User: The target is a peptidase A2 domain-containing protein from Glomeromycetes, possibly a single domain of it.

Target sequence: MPEDANTDYFGPIDDNYFPNMYDVLLTDVNSKDLHEEISELLKAKYLSYSPASEFKEVYGIIYGKHNRIFVSLPVKVKRQAKNVHFLVDTGSPSTYICEEVYESLKATIRNTSSPRSVLINNKATHVFLPPVNSHFTGVNVLEWII

Starting minibinder: QDIARAVFFPDSMILKIVFDDGSVIFLKIPSSDPEIRERLLKLFASHSSLRPDDDSDDFKYVVNSGGASLSDFLKKFFKN

Predicted complex (target, then binder):
């Protein structure tokens, strides 16, 4: 919870509720997989220039023994749009973009507790860095927005 | 945006998800895993309001939804 005005309420809260407390154990996926096997399966090279800032038809795969959903979407901060592979996780409280993506976009990183606005598939989206001690620091996570 | 419908193409092992705004996601399912294929077929077949019409020359199964219930439907397919 943003520490603004009301600090008295703390009902039962899922440990994954706050962006900096979320974690997912990814023993079967890391940044190398994003660059290699996941890029092959998606037919899109991770962190290459995207031909567009928005796709109406998005391509994804079901990957690994835990049936993880990965999609490739263009991410843009300033002038460059890059192909970014996201794990889709309906249980995630937020959308996360890892440091490698910011480095590729030549964008600065302020800190892990503050959201930043980026364009994902041409939609302004508030995103966080994966928490420092999480098990997915090299992977991007897209909350399922329905 | 809500999911308007899901379409499963068992011959190509593609799951197509159509959203209310007209955007589309295509998910390639591992064709080498028969358990996933059978789970998808069972899931689509077991929903009577979502069962595709028989043999209209379509090699696909169609599930229509008016909202978030389709998201819950897909979660049942993708276990923890």
């Amino acid at each position: 919870m943003p520490e603004d005005a009301n600090t008295d309420y703390f009902g039962p809260i899922d440990d994954n509720y706050f962006p900096n407390m979320y974690d997912v154990l990814l023993t079967d996926v890391n940044s190398k997989d994003l660059h290699e096997e996941i890029s092959e399966l998606l037919k899109a090279k991770y962190l290459s220039y995207s031909p567009a800032s928005e796709f109406k038809e998005v391509y994804g795969i079901i990957y690994g023994k835990h049936n993880r959903i990965f999609v490739s979407l263009p991410v843009k901060v300033k002038r460059q749009a890059k192909n970014v592979h996201f794990l889709v996780d309906t249980g995630s409280p937020s959308t996360y973009i890892c440091e490698e993506v910011y480095e590729s976009l030549k964008a600065t990183i302020r800190n892990t507790s503050s959201p930043r606005s980026v364009l994902i598939n041409n939609k302004a989206t508030h995103v966080f860095l994966p928490p420092v001690n999480s098990h997915f620091t090299g992977v991007n996570v897209l909350e399922w927005i329905i | 945006q809500d999911i308007a419908r899901a379409v499963f193409f068992p011959d190509s092992m593609i799951l197509k998800i159509v959203f209310d705004d007209g955007s589309v996601i295509f998910l390639k399912i591992p064709s080498s895993d028969p358990e996933i294929r059978e789970r998808l077929l069972k899931l689509f077949a077991s929903h009577s309001s979502l069962r595709p019409d028989d043999d209209s020359d379509d090699f696909k199964y169609v599930v229509n939804s008016g909202g978030a219930s389709l998201s819950d439907f897909l979660k049942k397919f993708f276990k923890n």

All structures and outcomes here are computed predictions, and none is a laboratory measurement.

What does Q1V+S71Y do to the binder?

Advisor: It ranks about the same, so the starting design remains the parent sequence. Binder residue 1 only grazes the target before and after, and helix position 71 makes no lasting contact either way. The binder's D21 loses its salt bridge to target K123, and its L27 leaves target I69, at no evident cost.

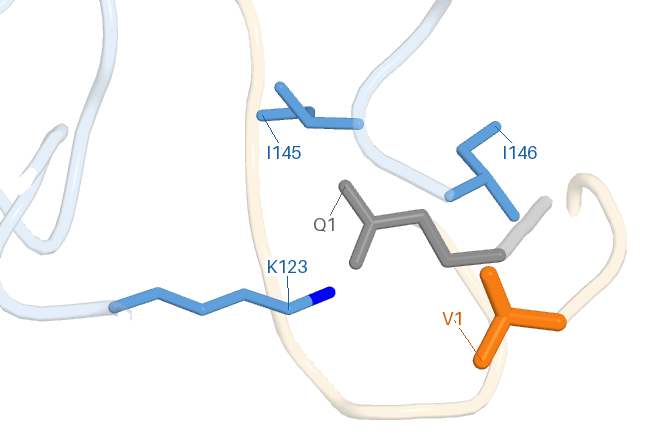
Q1V near target K123, I145 and I146, with the old side chain gray, the new one orange and target residues blue. Here and below, any dashes link polar atoms that lie close in one sampled model; a bond that most other predictions lack is treated as absent in the text.

User: And Q1E+D2E?

Advisor: Predicted binding is essentially unchanged, and the parent sequence stays. The new E1 brushes target W144, while E2 gives up a faint touch on target I146. The D21 salt bridge goes again, suggesting that neither it nor the binder's tip contributes much.

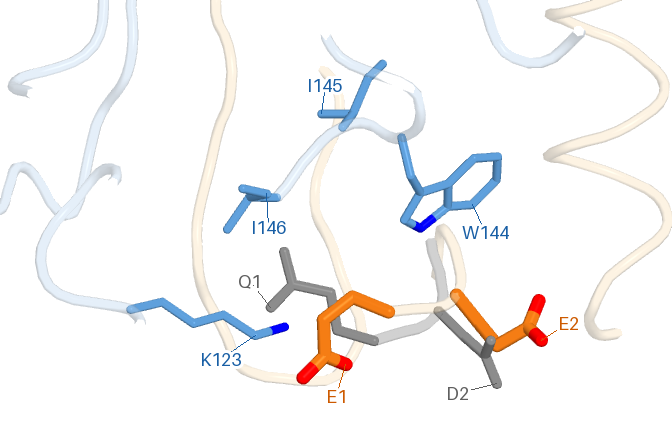
Q1E+D2E near target K123, W144, I145 and I146.

User: What about L27Y+K75R?

Advisor: This is a large predicted loss and is dropped. In the parent sequence, L27 in the binder's third strand lies against target G60 and I69, and helix residue K75 against target T90. The mutant cannot be placed reliably on the target. Tyrosine may be too bulky there, but either mutation could be responsible.

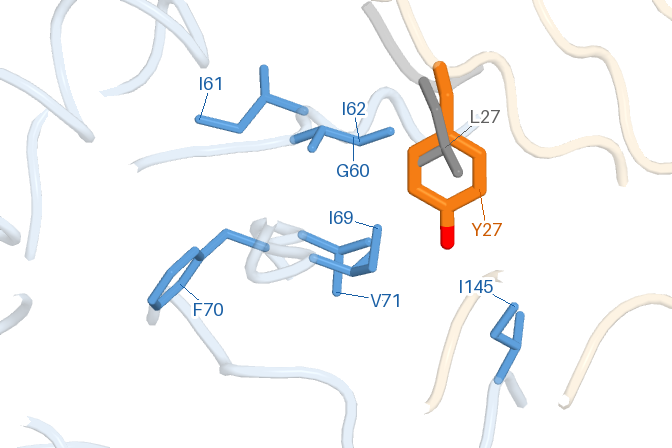
L27Y amid target G60, I61, I62, I69 and V71.

User: How does I3L+K28M+F78Y fare?

Advisor: It ranks level with the parent sequence, which is retained. M28 keeps its backbone hydrogen bonds to target G60 and I62 and adds nonpolar contact with I61. However, L3 lets go of target W144, and Y78 trades target I62 and I69 for a hydrogen bond to the backbone of N67. Gains and losses may cancel.

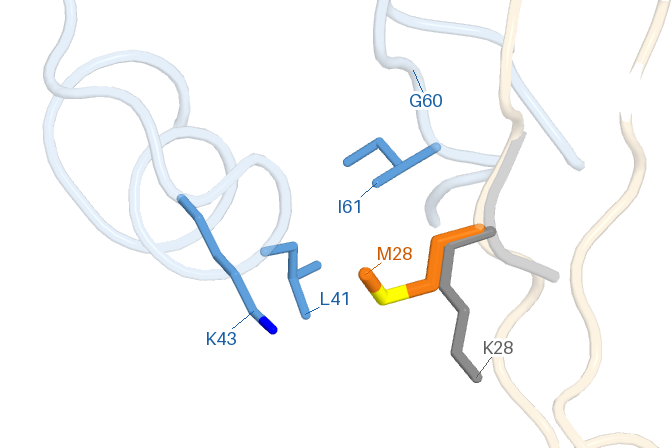
K28M beside target L41, K43, G60 and I61.

User: What happens with V24K+F26L+K75R?

Advisor: The mutant is predicted to destabilize the complex and is set aside. The binder's strand stays paired with the target, K24 reaches target E57, and R75 adds a hydrogen bond to target T90. L26, though, loses the contact that phenylalanine makes with target Y59, so a ring may be useful here.

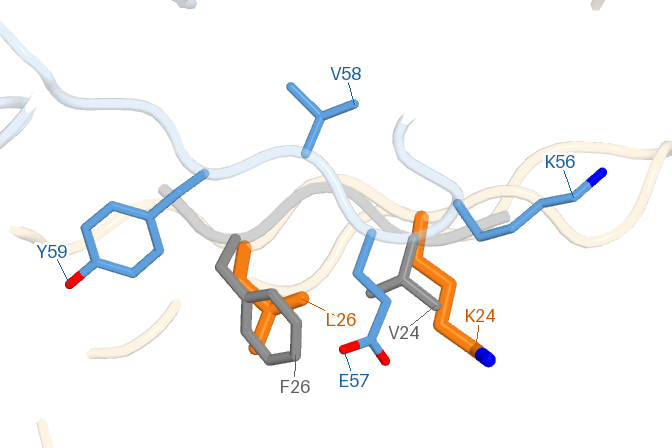
F26L and V24K along target K56, E57, V58 and Y59.

User: And F26H+K28L?

Advisor: This pair is predicted to improve binding and becomes the parent sequence. H26 still rests a ring on target Y59, and its polar side chain now hydrogen-bonds to E57. L28 adds contact with target I61, a nonpolar neighbor that plausibly suits leucine better than lysine. Both keep their backbone pairing, and either could supply the gain.

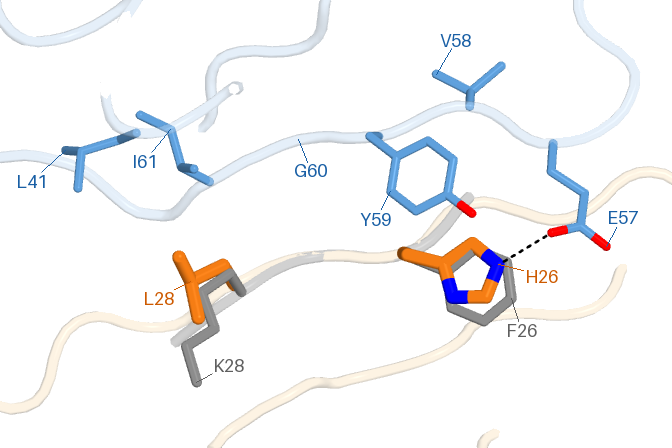
F26H+K28L with target E57, Y59, G60 and I61.

User: What does F19R+I36V do?

Advisor: It is much less likely to bind, by the model, and is discarded. F19, in the binder's second strand, lies against target W144, whereas R19 hydrogen-bonds to the backbone of I145. V36 keeps target N67 and adds I62, while L28 loses target I61. Replacing aromatic packing with a charged group may be costly, despite new contacts elsewhere.

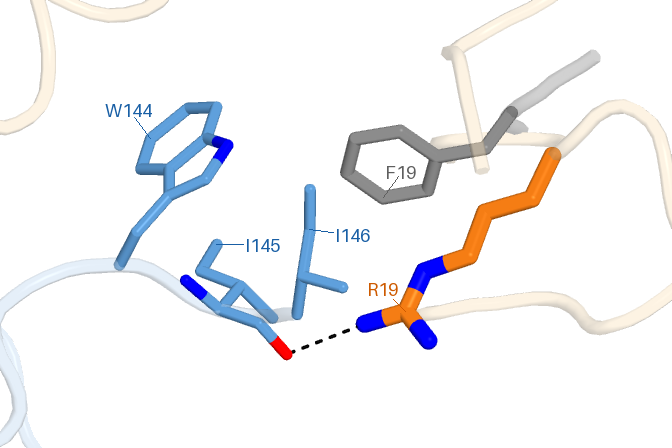
F19R near target W144, I145 and I146.

User: How about L27I+I29M+P30I?

Advisor: It is a predicted gain and takes over as the parent sequence. I27 adds target I61 to its contacts with G60 and I69, although L28 loses I61. M29 stays on target I62, which position 30 still only skims. The binder's S31 and K75 gain hydrogen bonds to target N67 and T90. Isoleucine favors strands and may fit better, but its share is not isolated.

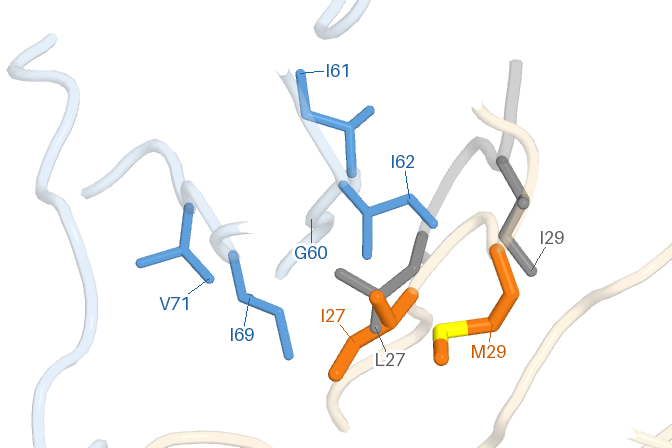
L27I and I29M against target G60, I61, I62, I69 and V71.

User: And V24I+G67E?

Advisor: The mutant ranks better, so both mutations carry forward. I24 preserves the backbone hydrogen bonds to target K56 and V58, and its extra carbon reaches E57. The binder's loop position 67 has no stable target contact as either residue. Elsewhere, M29 gains target I69, and D33 and I36 engage target N67, so the benefit may be partly indirect.

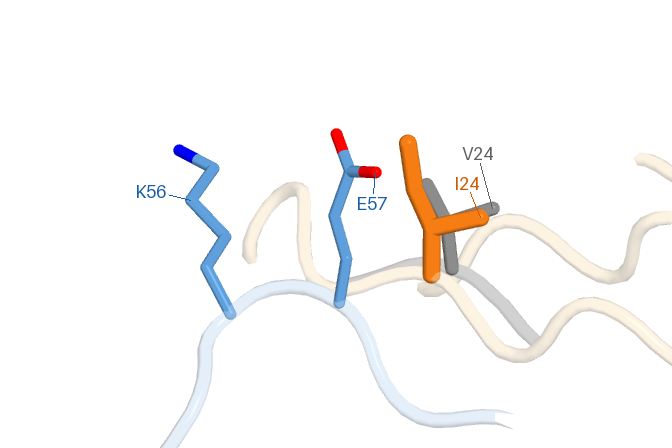
V24I beside target K56 and E57.

User: What comes of I25L+L28K?

Advisor: It is predicted to impair binding and is not kept. L25 holds target V58 and I145 but exchanges V71 for Y59, while K28 retains the backbone pairing. The hydrogen bond from H26 to target E57 disappears, and both I27 and M29 leave target I69. The strand seems to sit less snugly, even with new contacts at binder I30.

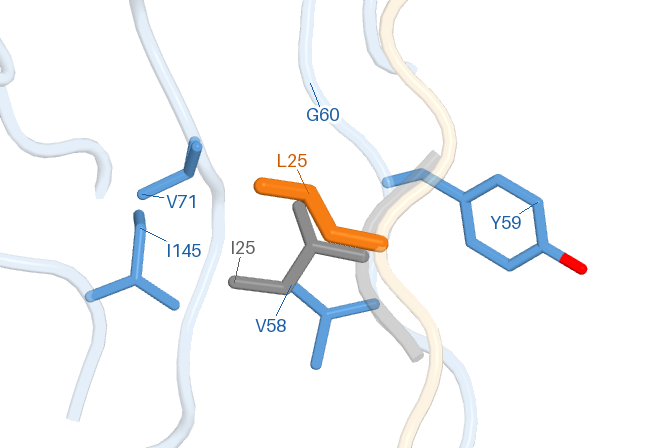
I25L among target V58, Y59, G60, V71 and I145.

User: What about S23T+I30L+D33N?

Advisor: There is no clear predicted change, and the parent sequence stands. T23 brushes more of the target around K56 without settling on it, and position 30 remains only loosely beside target I62. N33 loses the hydrogen bond to target N67, which suggests that bond is dispensable.

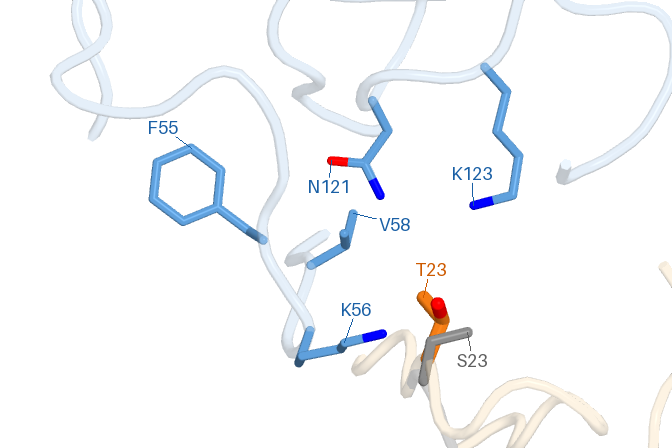
S23T near target F55, K56, V58, N121 and K123.

User: And Q1S+F19R+I24H?

Advisor: This mutant ranks far worse and is left behind. S1 leaves target I146, R19 shifts from target I145 to I146, and H24 keeps its backbone bonds but loses contact with target E57. The binder's I25, H26 and I27 also shed contacts. F19R has now appeared in two steep losses, making it a suspect.

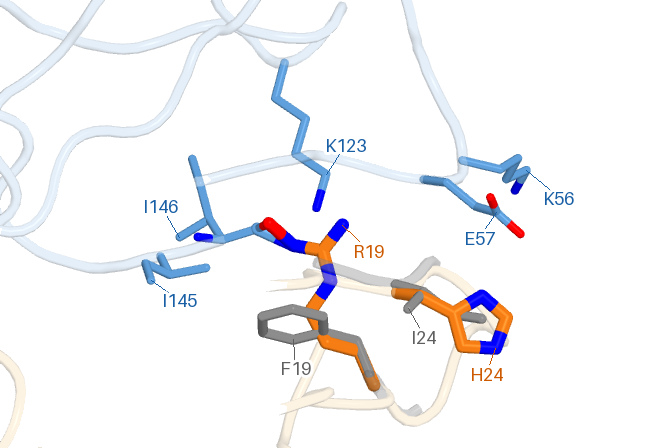
I24H and F19R with target K56, E57, K123, I145 and I146.

User: How does I24A+K79L do?

Advisor: It is predicted to bind about as well, leaving the parent sequence in place. A24 loses side-chain contact with target E57 but keeps the strand pairing. L79 only skirts target T90 and G91, where lysine makes a backbone hydrogen bond and packs. The backbone at position 24 seems to matter more than side-chain size.

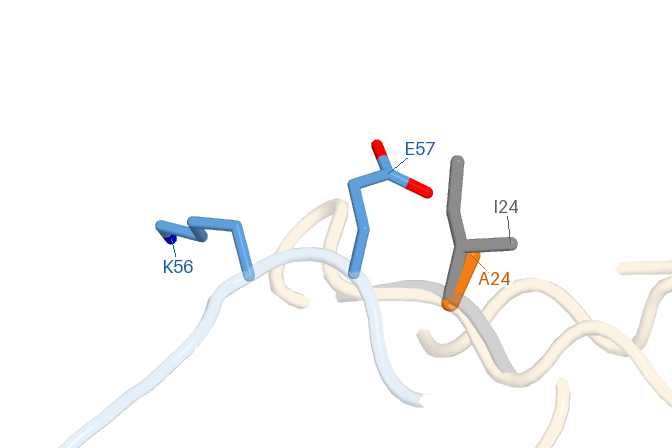
I24A next to target K56 and E57.

User: What does I27L+D33N do?

Advisor: The result is a predicted loss, so it is dropped. L27 keeps target G60 but loses I61 and I69, and N33 gives up the hydrogen bond to target N67. Neighboring I25, M29 and S31 lose contacts too. Since D33N is tolerated in an earlier mutant, leucine's different branching is the likelier cause.

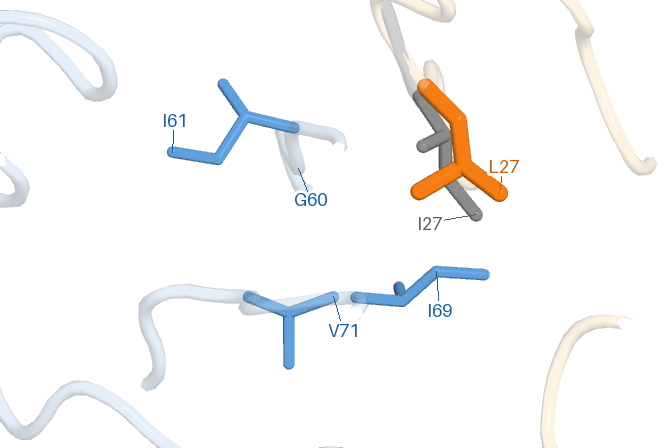
I27L beside target G60, I61, I69 and V71.

User: And F19N+K75L?

Advisor: It is predicted to destabilize the complex severely and is rejected. In the parent sequence, F19 sits on target I145, while K75 lies against target T90 and W144 and makes a backbone hydrogen bond to T90. The mutant has no dependable modelled position, so its contacts cannot be read. Losing the nonpolar ring at 19 is one possible cause.

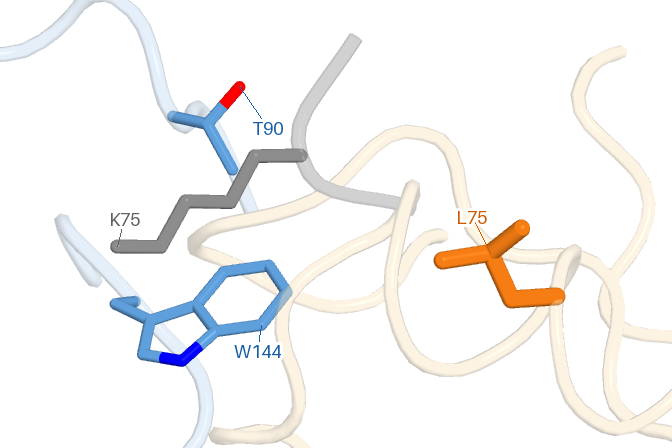
K75L near target T90 and W144, with the mutant laid onto the parent sequence's pose.

User: What about I24V+L28K?

Advisor: Predicted binding is heavily impaired, and the parent sequence is kept. Both positions retain their contacts, so these alone do not explain the drop. As in the other L28K mutant, H26 loses its hydrogen bond to target E57, and I27 and M29 leave target I69. With alanine tolerated at 24, lysine at 28 looks more suspect.

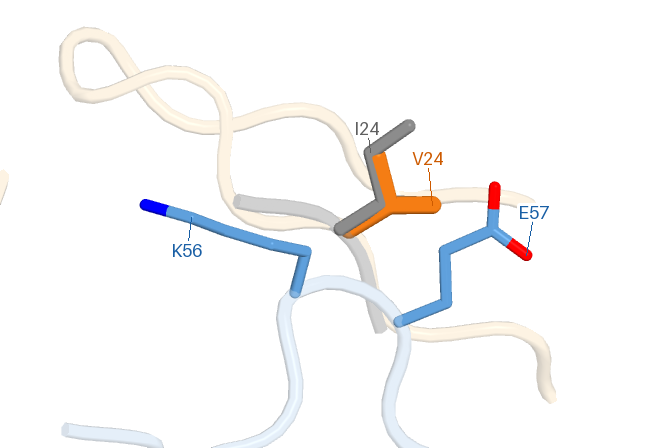
I24V by target K56 and E57.

User: How does D21E+L74A+K75R fare?

Advisor: It is a large predicted loss and goes no further. E21 loses the salt bridge to target K123. R75 only grazes target T90, giving up the backbone hydrogen bond and the contact with W144. L74 has no lasting target contact, so shrinking it may instead weaken the binder's own packing. The three effects cannot be separated.

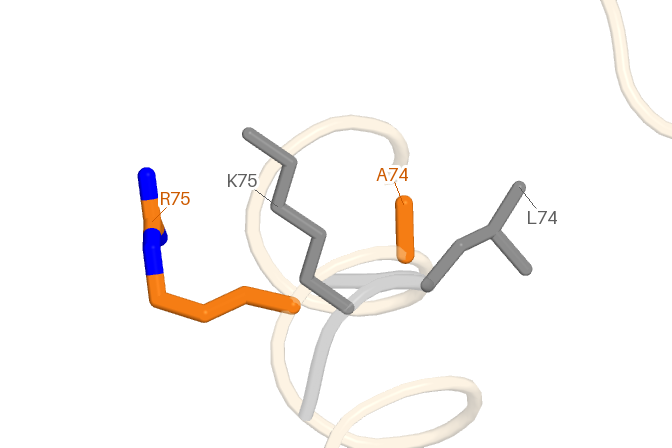
K75R and L74A, with the old binder laid onto the new pose and no target residue close enough to draw.

User: And D33E+F78W?

Advisor: By the model, it is less likely to bind, so the parent sequence stays. E33 preserves the hydrogen bond to target N67. F78 nestles against target I69, V88 and W144 and pairs its backbone with T90, whereas W78 keeps only I69. The larger ring probably fits this hydrophobic site poorly.

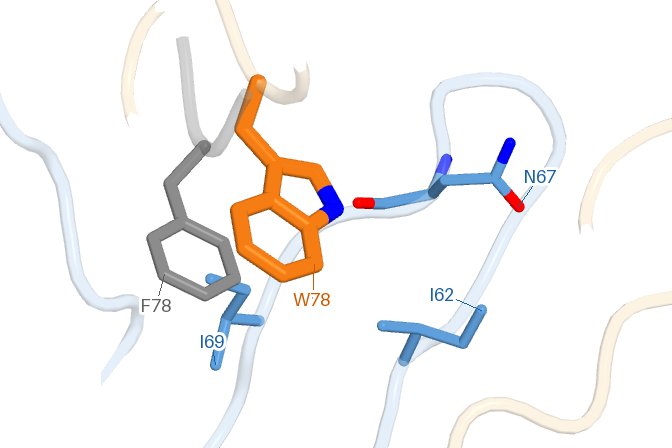
F78W near target I62, N67 and I69, with the old binder laid onto the new pose.

User: What happens with I24F+H26F+I27L?

Advisor: It ranks far worse and is not adopted. F24 touches target E57 but loses the backbone hydrogen bonds to K56 and V58. F26 stays on target Y59 but has no side-chain group to hydrogen-bond with E57, and L27 loses target I61. Together they appear to loosen the paired strand.

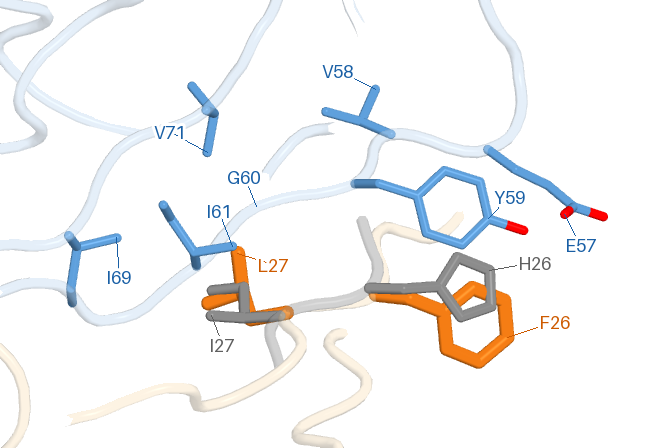
H26F and I27L along target E57, Y59, G60, I61, I69 and V71.

User: Which design is best overall, and what does this target want?

Advisor: The best carries V24I+F26H+L27I+K28L+I29M+P30I+G67E. It ranks far better than the start, with a confidently predicted interface.

Final sequence: QDIARAVFFPDSMILKIVFDDGSIIHILMISSDPEIRERLLKLFASHSSLRPDDDSDDFKYVVNSGEASLSDFLKKFFKN

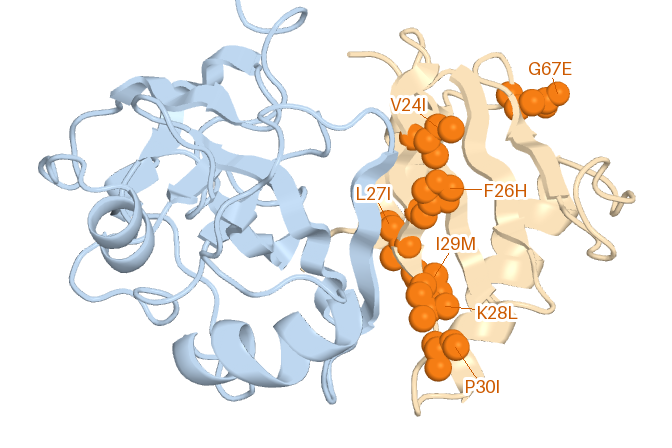
The final complex, with the target pale blue, the binder pale orange and side chains that differ from the start as orange spheres.

Every mutant combines mutations, so preferences at single positions are inferences. The predictions favor a binder strand, residues 24 to 28, whose backbone pairs with target K56, V58, G60 and I62. Along it they favor a small or aliphatic residue at 24, isoleucine at 25 against target V58, V71 and I145, and histidine at 26 to combine packing on Y59 with a hydrogen bond to E57. Isoleucine suits 27 against target I61 and I69, followed by leucine at 28 and methionine at 29, which covers I62 and I69.

Around that strand, they favor keeping the binder's F19 by target W144 and I145, K75 along T90 and W144, and F78 against I69, V88 and W144. Binder positions 1, 2, 23, 30, 33 and 79 appear more tolerant.

The predictions argue against polar or charged replacements at binder position 19, rings at 24 and 27, a return to leucine at 27 or lysine at 28, arginine or leucine at 75, and tryptophan at 78.